# Mutating a minibinder against a thioesterase-like domain protein

The target is a fluoroacetyl-CoA-specific thioesterase-like domain-containing protein from Bacteroidales.

Target sequence: MEELKIGMKNRSEMTVTDETTAIRYDSGALPVFSTPAMLALMEGASWHLVKNVSGQDTVGTLVNIEHLRACKVGTKVWAEAELTAIEGRKLSFNVTACDDKGVIGKGYHERFIVDPERFMGKL

Starting binder: SKSLMKVIFEELADDLVEAARESGNPEFVRLAEEFREAVRNGGPEHYDEFFRMSNEALEMKERERRRRQ

A model of the two together, with the target as the first chain:
Amino acid sequence: MEELKIGMKNRSEMTVTDETTAIRYDSGALPVFSTPAMLALMEGASWHLVKNVSGQDTVGTLVNIEHLRACKVGTKVWAEAELTAIEGRKLSFNVTACDDKGVIGKGYHERFIVDPERFMGKL
Amino acid sequence: SKSLMKVIFEELADDLVEAARESGNPEFVRLAEEFREAVRNGGPEHYDEFFRMSNEALEMKERERRRRQ
Repeated sequence: MEELKIGMKNRSEMTVTDETTAIRYDSGALPVFSTPAMLALMEGASWHLVKNVSGQDTVGTLVNIEHLRACKVGTKVWAEAELTAIEGRKLSFNVTACDDKGVIGKGYHERFIVDPERFMGKL
Repeated sequence: SKSLMKVIFEELADDLVEAARESGNPEFVRLAEEFREAVRNGGPEHYDEFFRMSNEALEMKERERRRRQ
């Protein structure tokens, strides 16, 4: 396992399906890629970055995102997370989601490194 | 129920106290135990302070790790 460094990036991809629409997530009444599913893709890119590089587990503590364009079922989308700050156990990310025509969402995300057993034991 | 940040700080505090006691460095022990006590007694209005305390203690933990190498 390697040390985390600012500037590291990771990408997660998916295709929008009936399972990831706003209708399915109960986040809207239209059959478009849901904001919650877009956020899940962005978080996925973020936590896998950390897990793959250092092996550490994290929990999400803040999201601040904009959903900039709607996507239909069948659209191929991806998210990129960039690690922009490391402050003790706190990790900061820029997150961007895109389709083949450009940016569909963007924002800022924070996660904290945790020991999973201790974290679960404190709940 | 506990807030998410309180759970995170409590877990971190236990980790830091354990590391500090294993190090044998009395300043690290004092710092880690002060942090744990502050977290136990405080709440959301103190989270900026807890964050700063945790970072100070984590820096000391890293110094102790390097000293042993």

All structures and outcomes here are predicted by computation, not measured.

## 1. E11D

Glu11, in the binder's first helix, forms a salt bridge with target Arg89 and lies against Asp115, Arg118 and Phe119. Shortening it to aspartate is expected to enhance affinity, and this candidate becomes the template for further mutations.

Asp11 pairs with target Arg118 and hydrogen-bonds to the backbone of Asp115. These polar contacts probably outweigh the repulsion from Asp115's nearby negative charge.

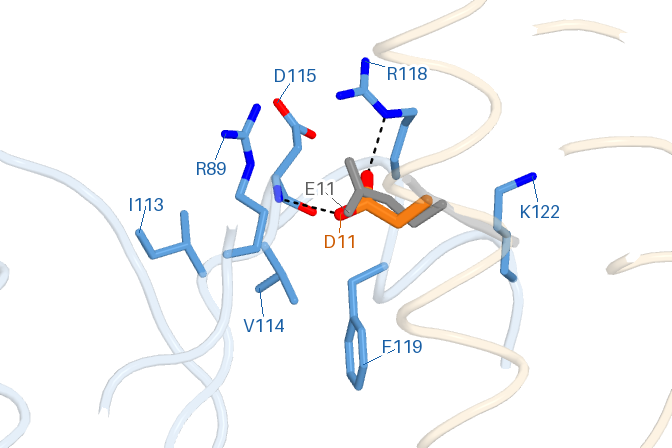
E11D, with the old side chain gray, the new one orange, and target residues including Arg89, Asp115 and Arg118 blue. These views use one predicted model apiece and draw its polar contacts as dashes; only those that persist from model to model count as bonds in the text.

## 2. N55T

Asn55, in binder helix 3, only grazes target Glu87 and Gly88. With threonine in its place, predicted affinity falls.

Thr55 makes no lasting contact with the target. So small a change at the interface does not readily explain the loss.

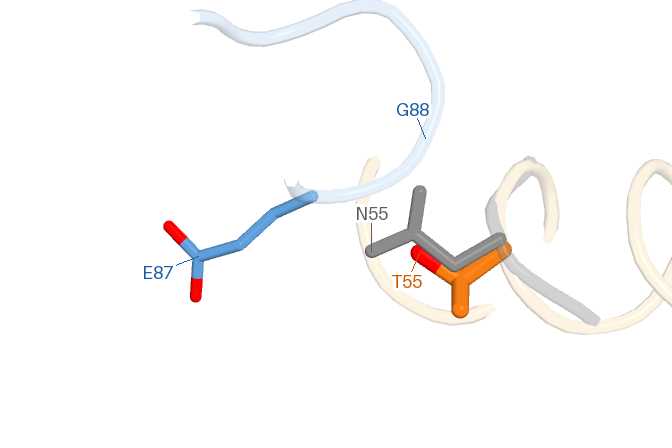
N55T beside target Glu87 and Gly88.

## 3. F51E

The ring of Phe51, also in binder helix 3, rests against target Glu87, Lys90 and Phe112. The glutamate candidate scores below the template.

Glu51 forms a salt bridge with target Lys90 but gives up the ring's packing. Broad nonpolar contact with these strands appears to be worth more than the ion pair.

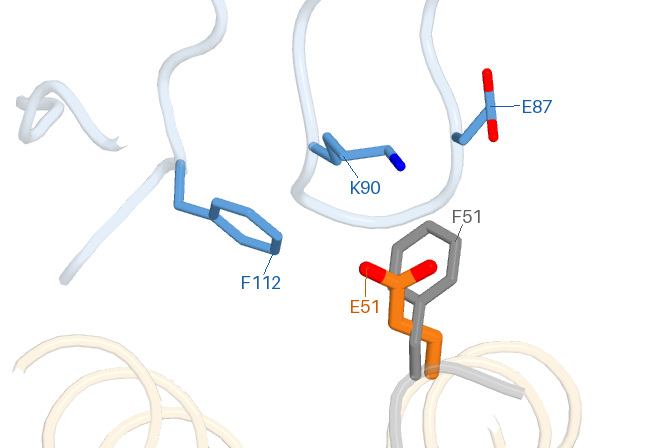
F51E with target Glu87, Lys90 and Phe112.

## 4. D11K

This mutation reverses the charge of binder Asp11, which engages target Arg118 and the Asp115 backbone. Computed binding goes down sharply.

The binder can no longer be placed reliably on the target. Lysine may be repelled by target Arg118, and its side chain cannot accept a hydrogen bond from the backbone.

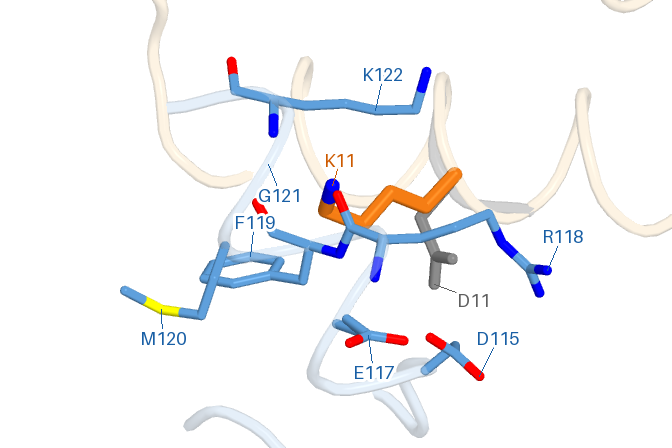
D11K laid onto the template's pose, near target Asp115, Arg118 and Phe119.

## 5. V29R

Val29 sits in binder helix 2 and has no persistent contact with the target. Arginine leaves predicted affinity about the same, so the template keeps valine.

Arg29 does not engage the target either, which probably explains why its added size and charge matter so little.

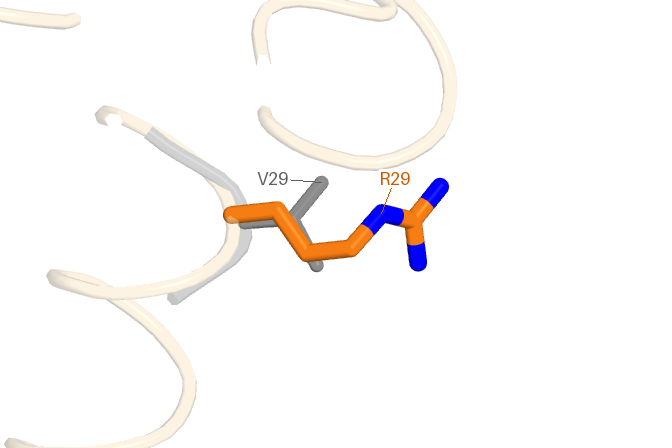
V29R, with no target residue near enough to show.

## 6. L12E

Leu12, in binder helix 1, leans against target Arg89. Replacing it with glutamate brings a large predicted loss.

No dependable bound arrangement emerges. Although an acid might seem a natural partner for arginine, leucine probably supplies nonpolar packing against the arginine's hydrocarbon stem that a carboxylate cannot replace.

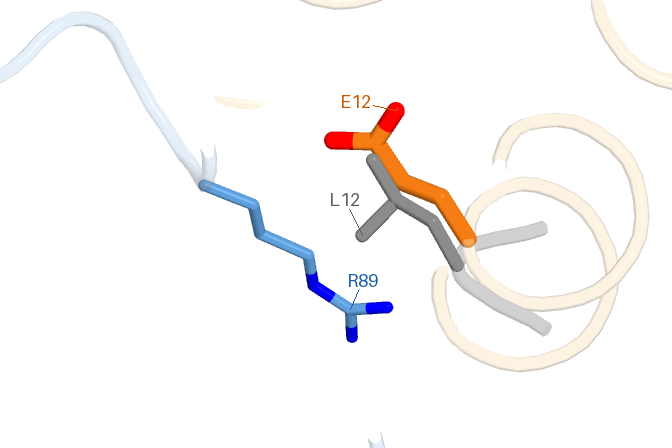
L12E next to target Arg89.

## 7. D15N

Binder Asp15, in helix 1, forms salt bridges with target Arg89 and Arg118. Its neutral counterpart, asparagine, is expected to reduce affinity.

Asn15 only brushes target Arg118. Binder Asp11 gains packing against target Phe119 but loses its own bridge to Arg118, and binder Lys2 loses its hydrogen bond to the target backbone. Removing the charge seems to unsettle the wider polar network.

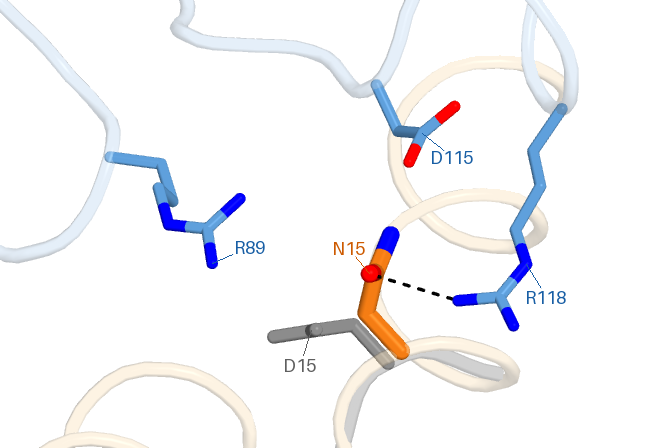
D15N among target Arg89, Asp115 and Arg118.

## 8. M5L

Near the start of binder helix 1, Met5 touches target Thr61 and Phe112. Predicted affinity falls when it becomes leucine.

Leu5 keeps only the contact with target Phe112. Methionine's longer, more flexible chain may fit this strand surface better than a branched one.

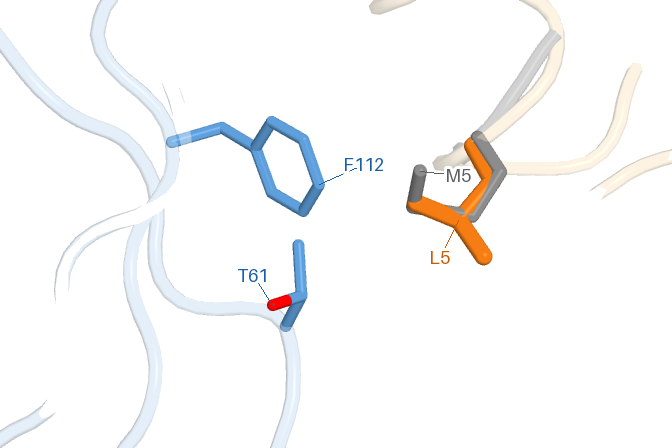
M5L with target Thr61 and Phe112.

## 9. N55H

Histidine replaces binder Asn55, which lightly touches target Glu87 and Gly88. This candidate scores far below the template.

His55 just reaches target Gly88. Elsewhere, binder Phe51 loses contact with target Glu87, and binder Lys2 loses its bond to the target backbone. The bulkier ring may shift how the binder sits.

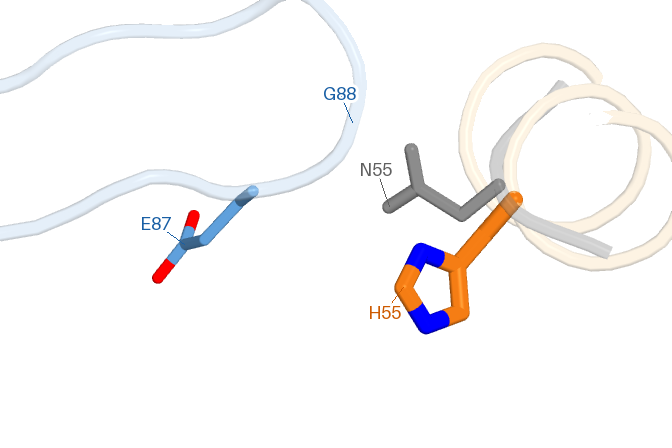
N55H near target Glu87 and Gly88.

## 10. F51L

Binder Phe51, which covers target Glu87, Lys90 and Phe112, becomes a smaller but still hydrophobic leucine. Computed binding goes down.

Leu51 meets target Lys90 and Phe112 but not Glu87, and the hydrogen bond from binder Lys2 disappears. Since glutamate also falls short here, the ring's size and flat shape probably matter as well as its nonpolar character.

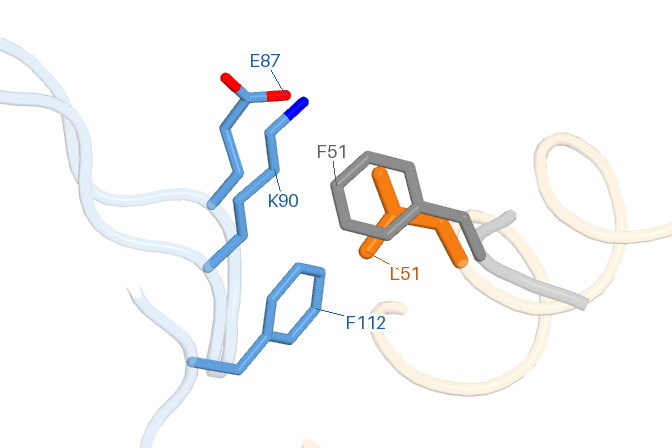
F51L beside target Glu87, Lys90 and Phe112.

## 11. L58S

Leu58, in binder helix 3, sits against the target loop at Gly88 and Arg89. Serine is expected to reduce affinity greatly.

Ser58 has no sustained contact with the target. A small polar side chain is probably unable to cover this loop, depriving helix 3 of an anchor.

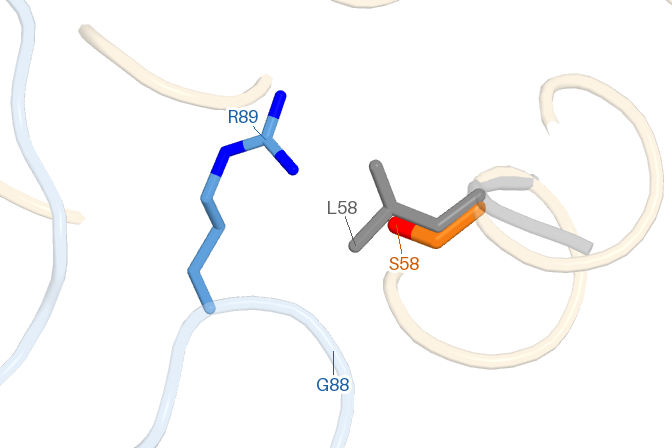
L58S with target Gly88 and Arg89.

## 12. E10K

Glu10, in binder helix 1, lies alongside target Lys122. Switching it to lysine gives a predicted loss.

Lys10 still touches target Lys122, so the likely cause is electrostatic: a positive charge now sits where a negative one complemented the target.

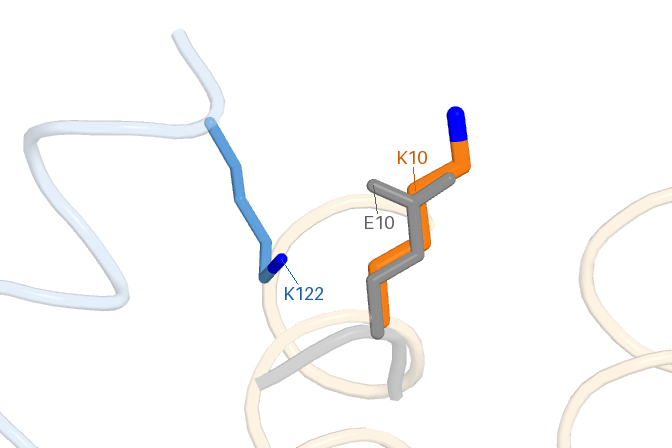
E10K next to target Lys122.

## 13. N55S

Binder Asn55, at the fringe of target Glu87 and Gly88, is trimmed to serine. Predicted affinity falls steeply.

Ser55 holds no regular contact, but losing such faint contacts does not account for the size of the drop. With threonine and histidine also disfavored, asparagine may have a local structural role.

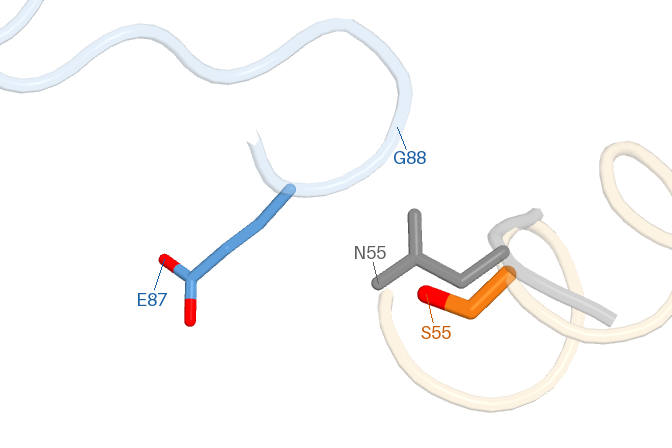
N55S alongside target Glu87 and Gly88.

## 14. K2Y

Lys2, in the binder's N-terminal loop, hydrogen-bonds to the backbone of target Lys122. With tyrosine there, the candidate scores below the template.

Tyr2 finds no stable partner, and binder Phe51 loses touch with target Glu87. A rigid ring probably cannot reach the backbone as flexible lysine does.

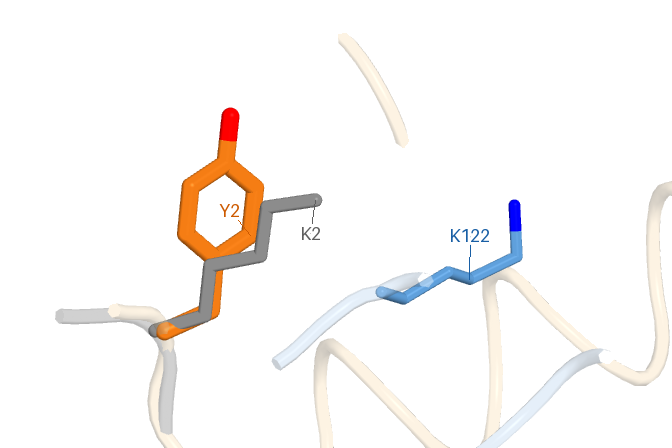
K2Y near target Lys122.

## 15. I8W

Ile8, in binder helix 1, nestles among target Val59, Phe112 and Phe119. Enlarging it to tryptophan produces a large predicted loss.

The prediction yields no trustworthy binding geometry. This hydrophobic patch probably has room for isoleucine but not for an indole ring.

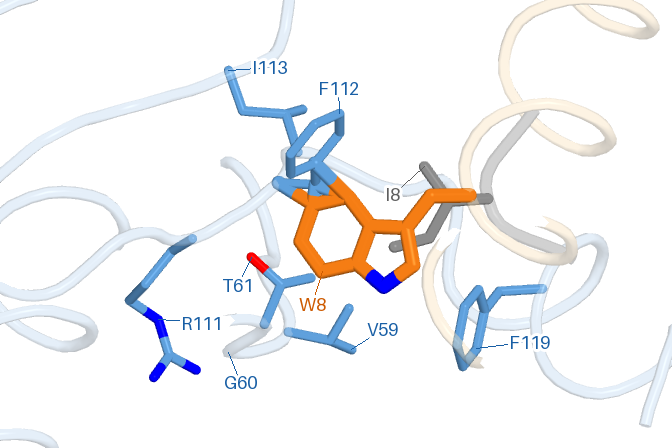
I8W among target residues including Val59, Phe112 and Phe119.

## 16. E10W

Tryptophan replaces binder Glu10, the neighbor of target Lys122. Computed binding goes down.

Trp10 still lies against target Lys122. Both replacements at this position keep the contact and remove the acid, suggesting that negative charge helps even without a direct salt bridge.

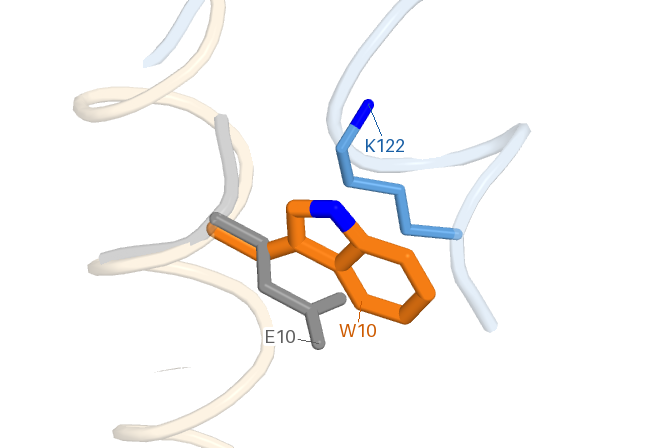
E10W beside target Lys122.

## 17. D15L

Binder Asp15, the ionic partner of target Arg89 and Arg118, becomes leucine. Predicted affinity falls sharply.

Leu15 merely skims those arginines. The loss is larger than with asparagine, perhaps because leucine removes polarity as well as charge from a strongly basic site.

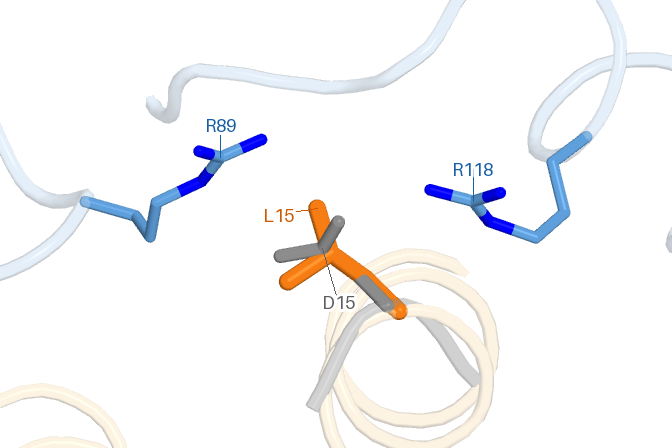
D15L with target Arg89 and Arg118.

## 18. D11Q

Binder Asp11 pairs with target Arg118 and bonds to the Asp115 backbone, while sitting close to that residue's like charge. Glutamine brings a predicted gain, and this candidate becomes the template.

Gln11 keeps the hydrogen bond to target Asp115 and fits against Val114, Arg118 and Phe119. The neutral amide probably relieves repulsion while adding packing. That appears to outweigh losing both the salt bridge at this position and the one between binder Asp15 and target Arg89.

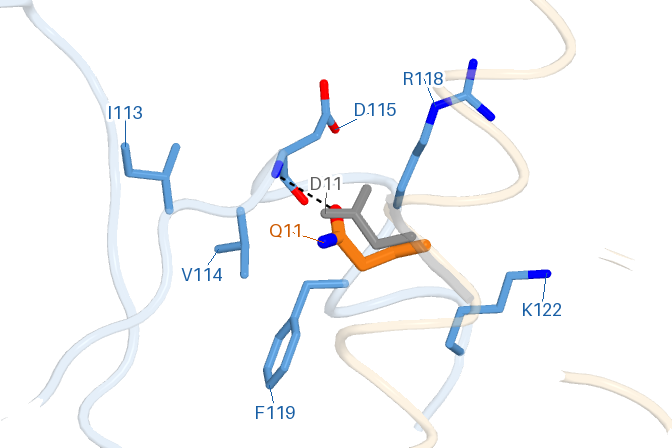
D11Q with target residues including Val114, Asp115, Arg118 and Phe119.

## The final design and what the target wants

The best design is candidate 18. It differs from the start only by E11Q, reached by way of aspartate. Its predicted affinity is far higher than the starting binder's, and its interface is modelled with confidence.

Final binder: SKSLMKVIFEQLADDLVEAARESGNPEFVRLAEEFREAVRNGGPEHYDEFFRMSNEALEMKERERRRRQ

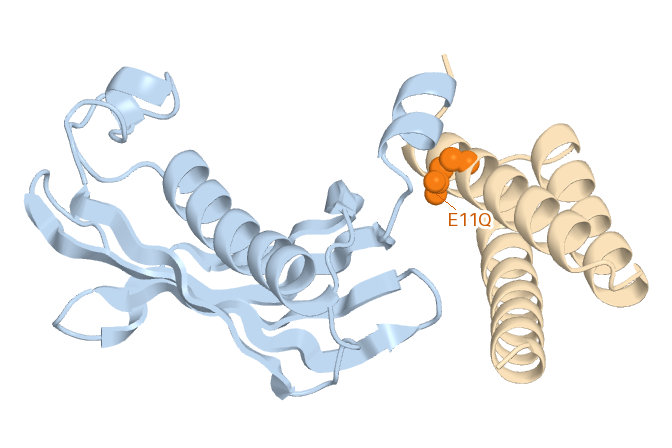
The final complex, with the target pale blue, the binder pale orange and the E11Q side chain as orange spheres.

The predictions favor a hydrophobic face on binder helix 1, where Leu4, Met5, Val7 and Ile8 cover target Val59, Thr61, Phe112, Phe119 and Leu123. They also favor aromatic Phe51 on the binder against target Lys90 and Phe112, and binder leucines at 12 and 58 against the target's Arg89 loop. Tryptophan at 8, leucine at 5 or 51, glutamate at 12 or 51, and serine at 58 are all disfavored.

At binder position 11, the preferred side chain is a neutral amide that bonds to the backbone of target Asp115, while lysine is strongly disfavored. Binder acids at 10, 14 and 18 complement target Arg118 and Lys122, though 14 and 18 are untested, and binder Lys2 supplies a hydrogen bond to the target backbone.

The predictions also favor keeping binder Asp15 and Asn55, with caveats. Asp15 is tested only alongside Asp11 and is not among the final design's firm contacts, and the contacts leave the preference for Asn55 largely unexplained.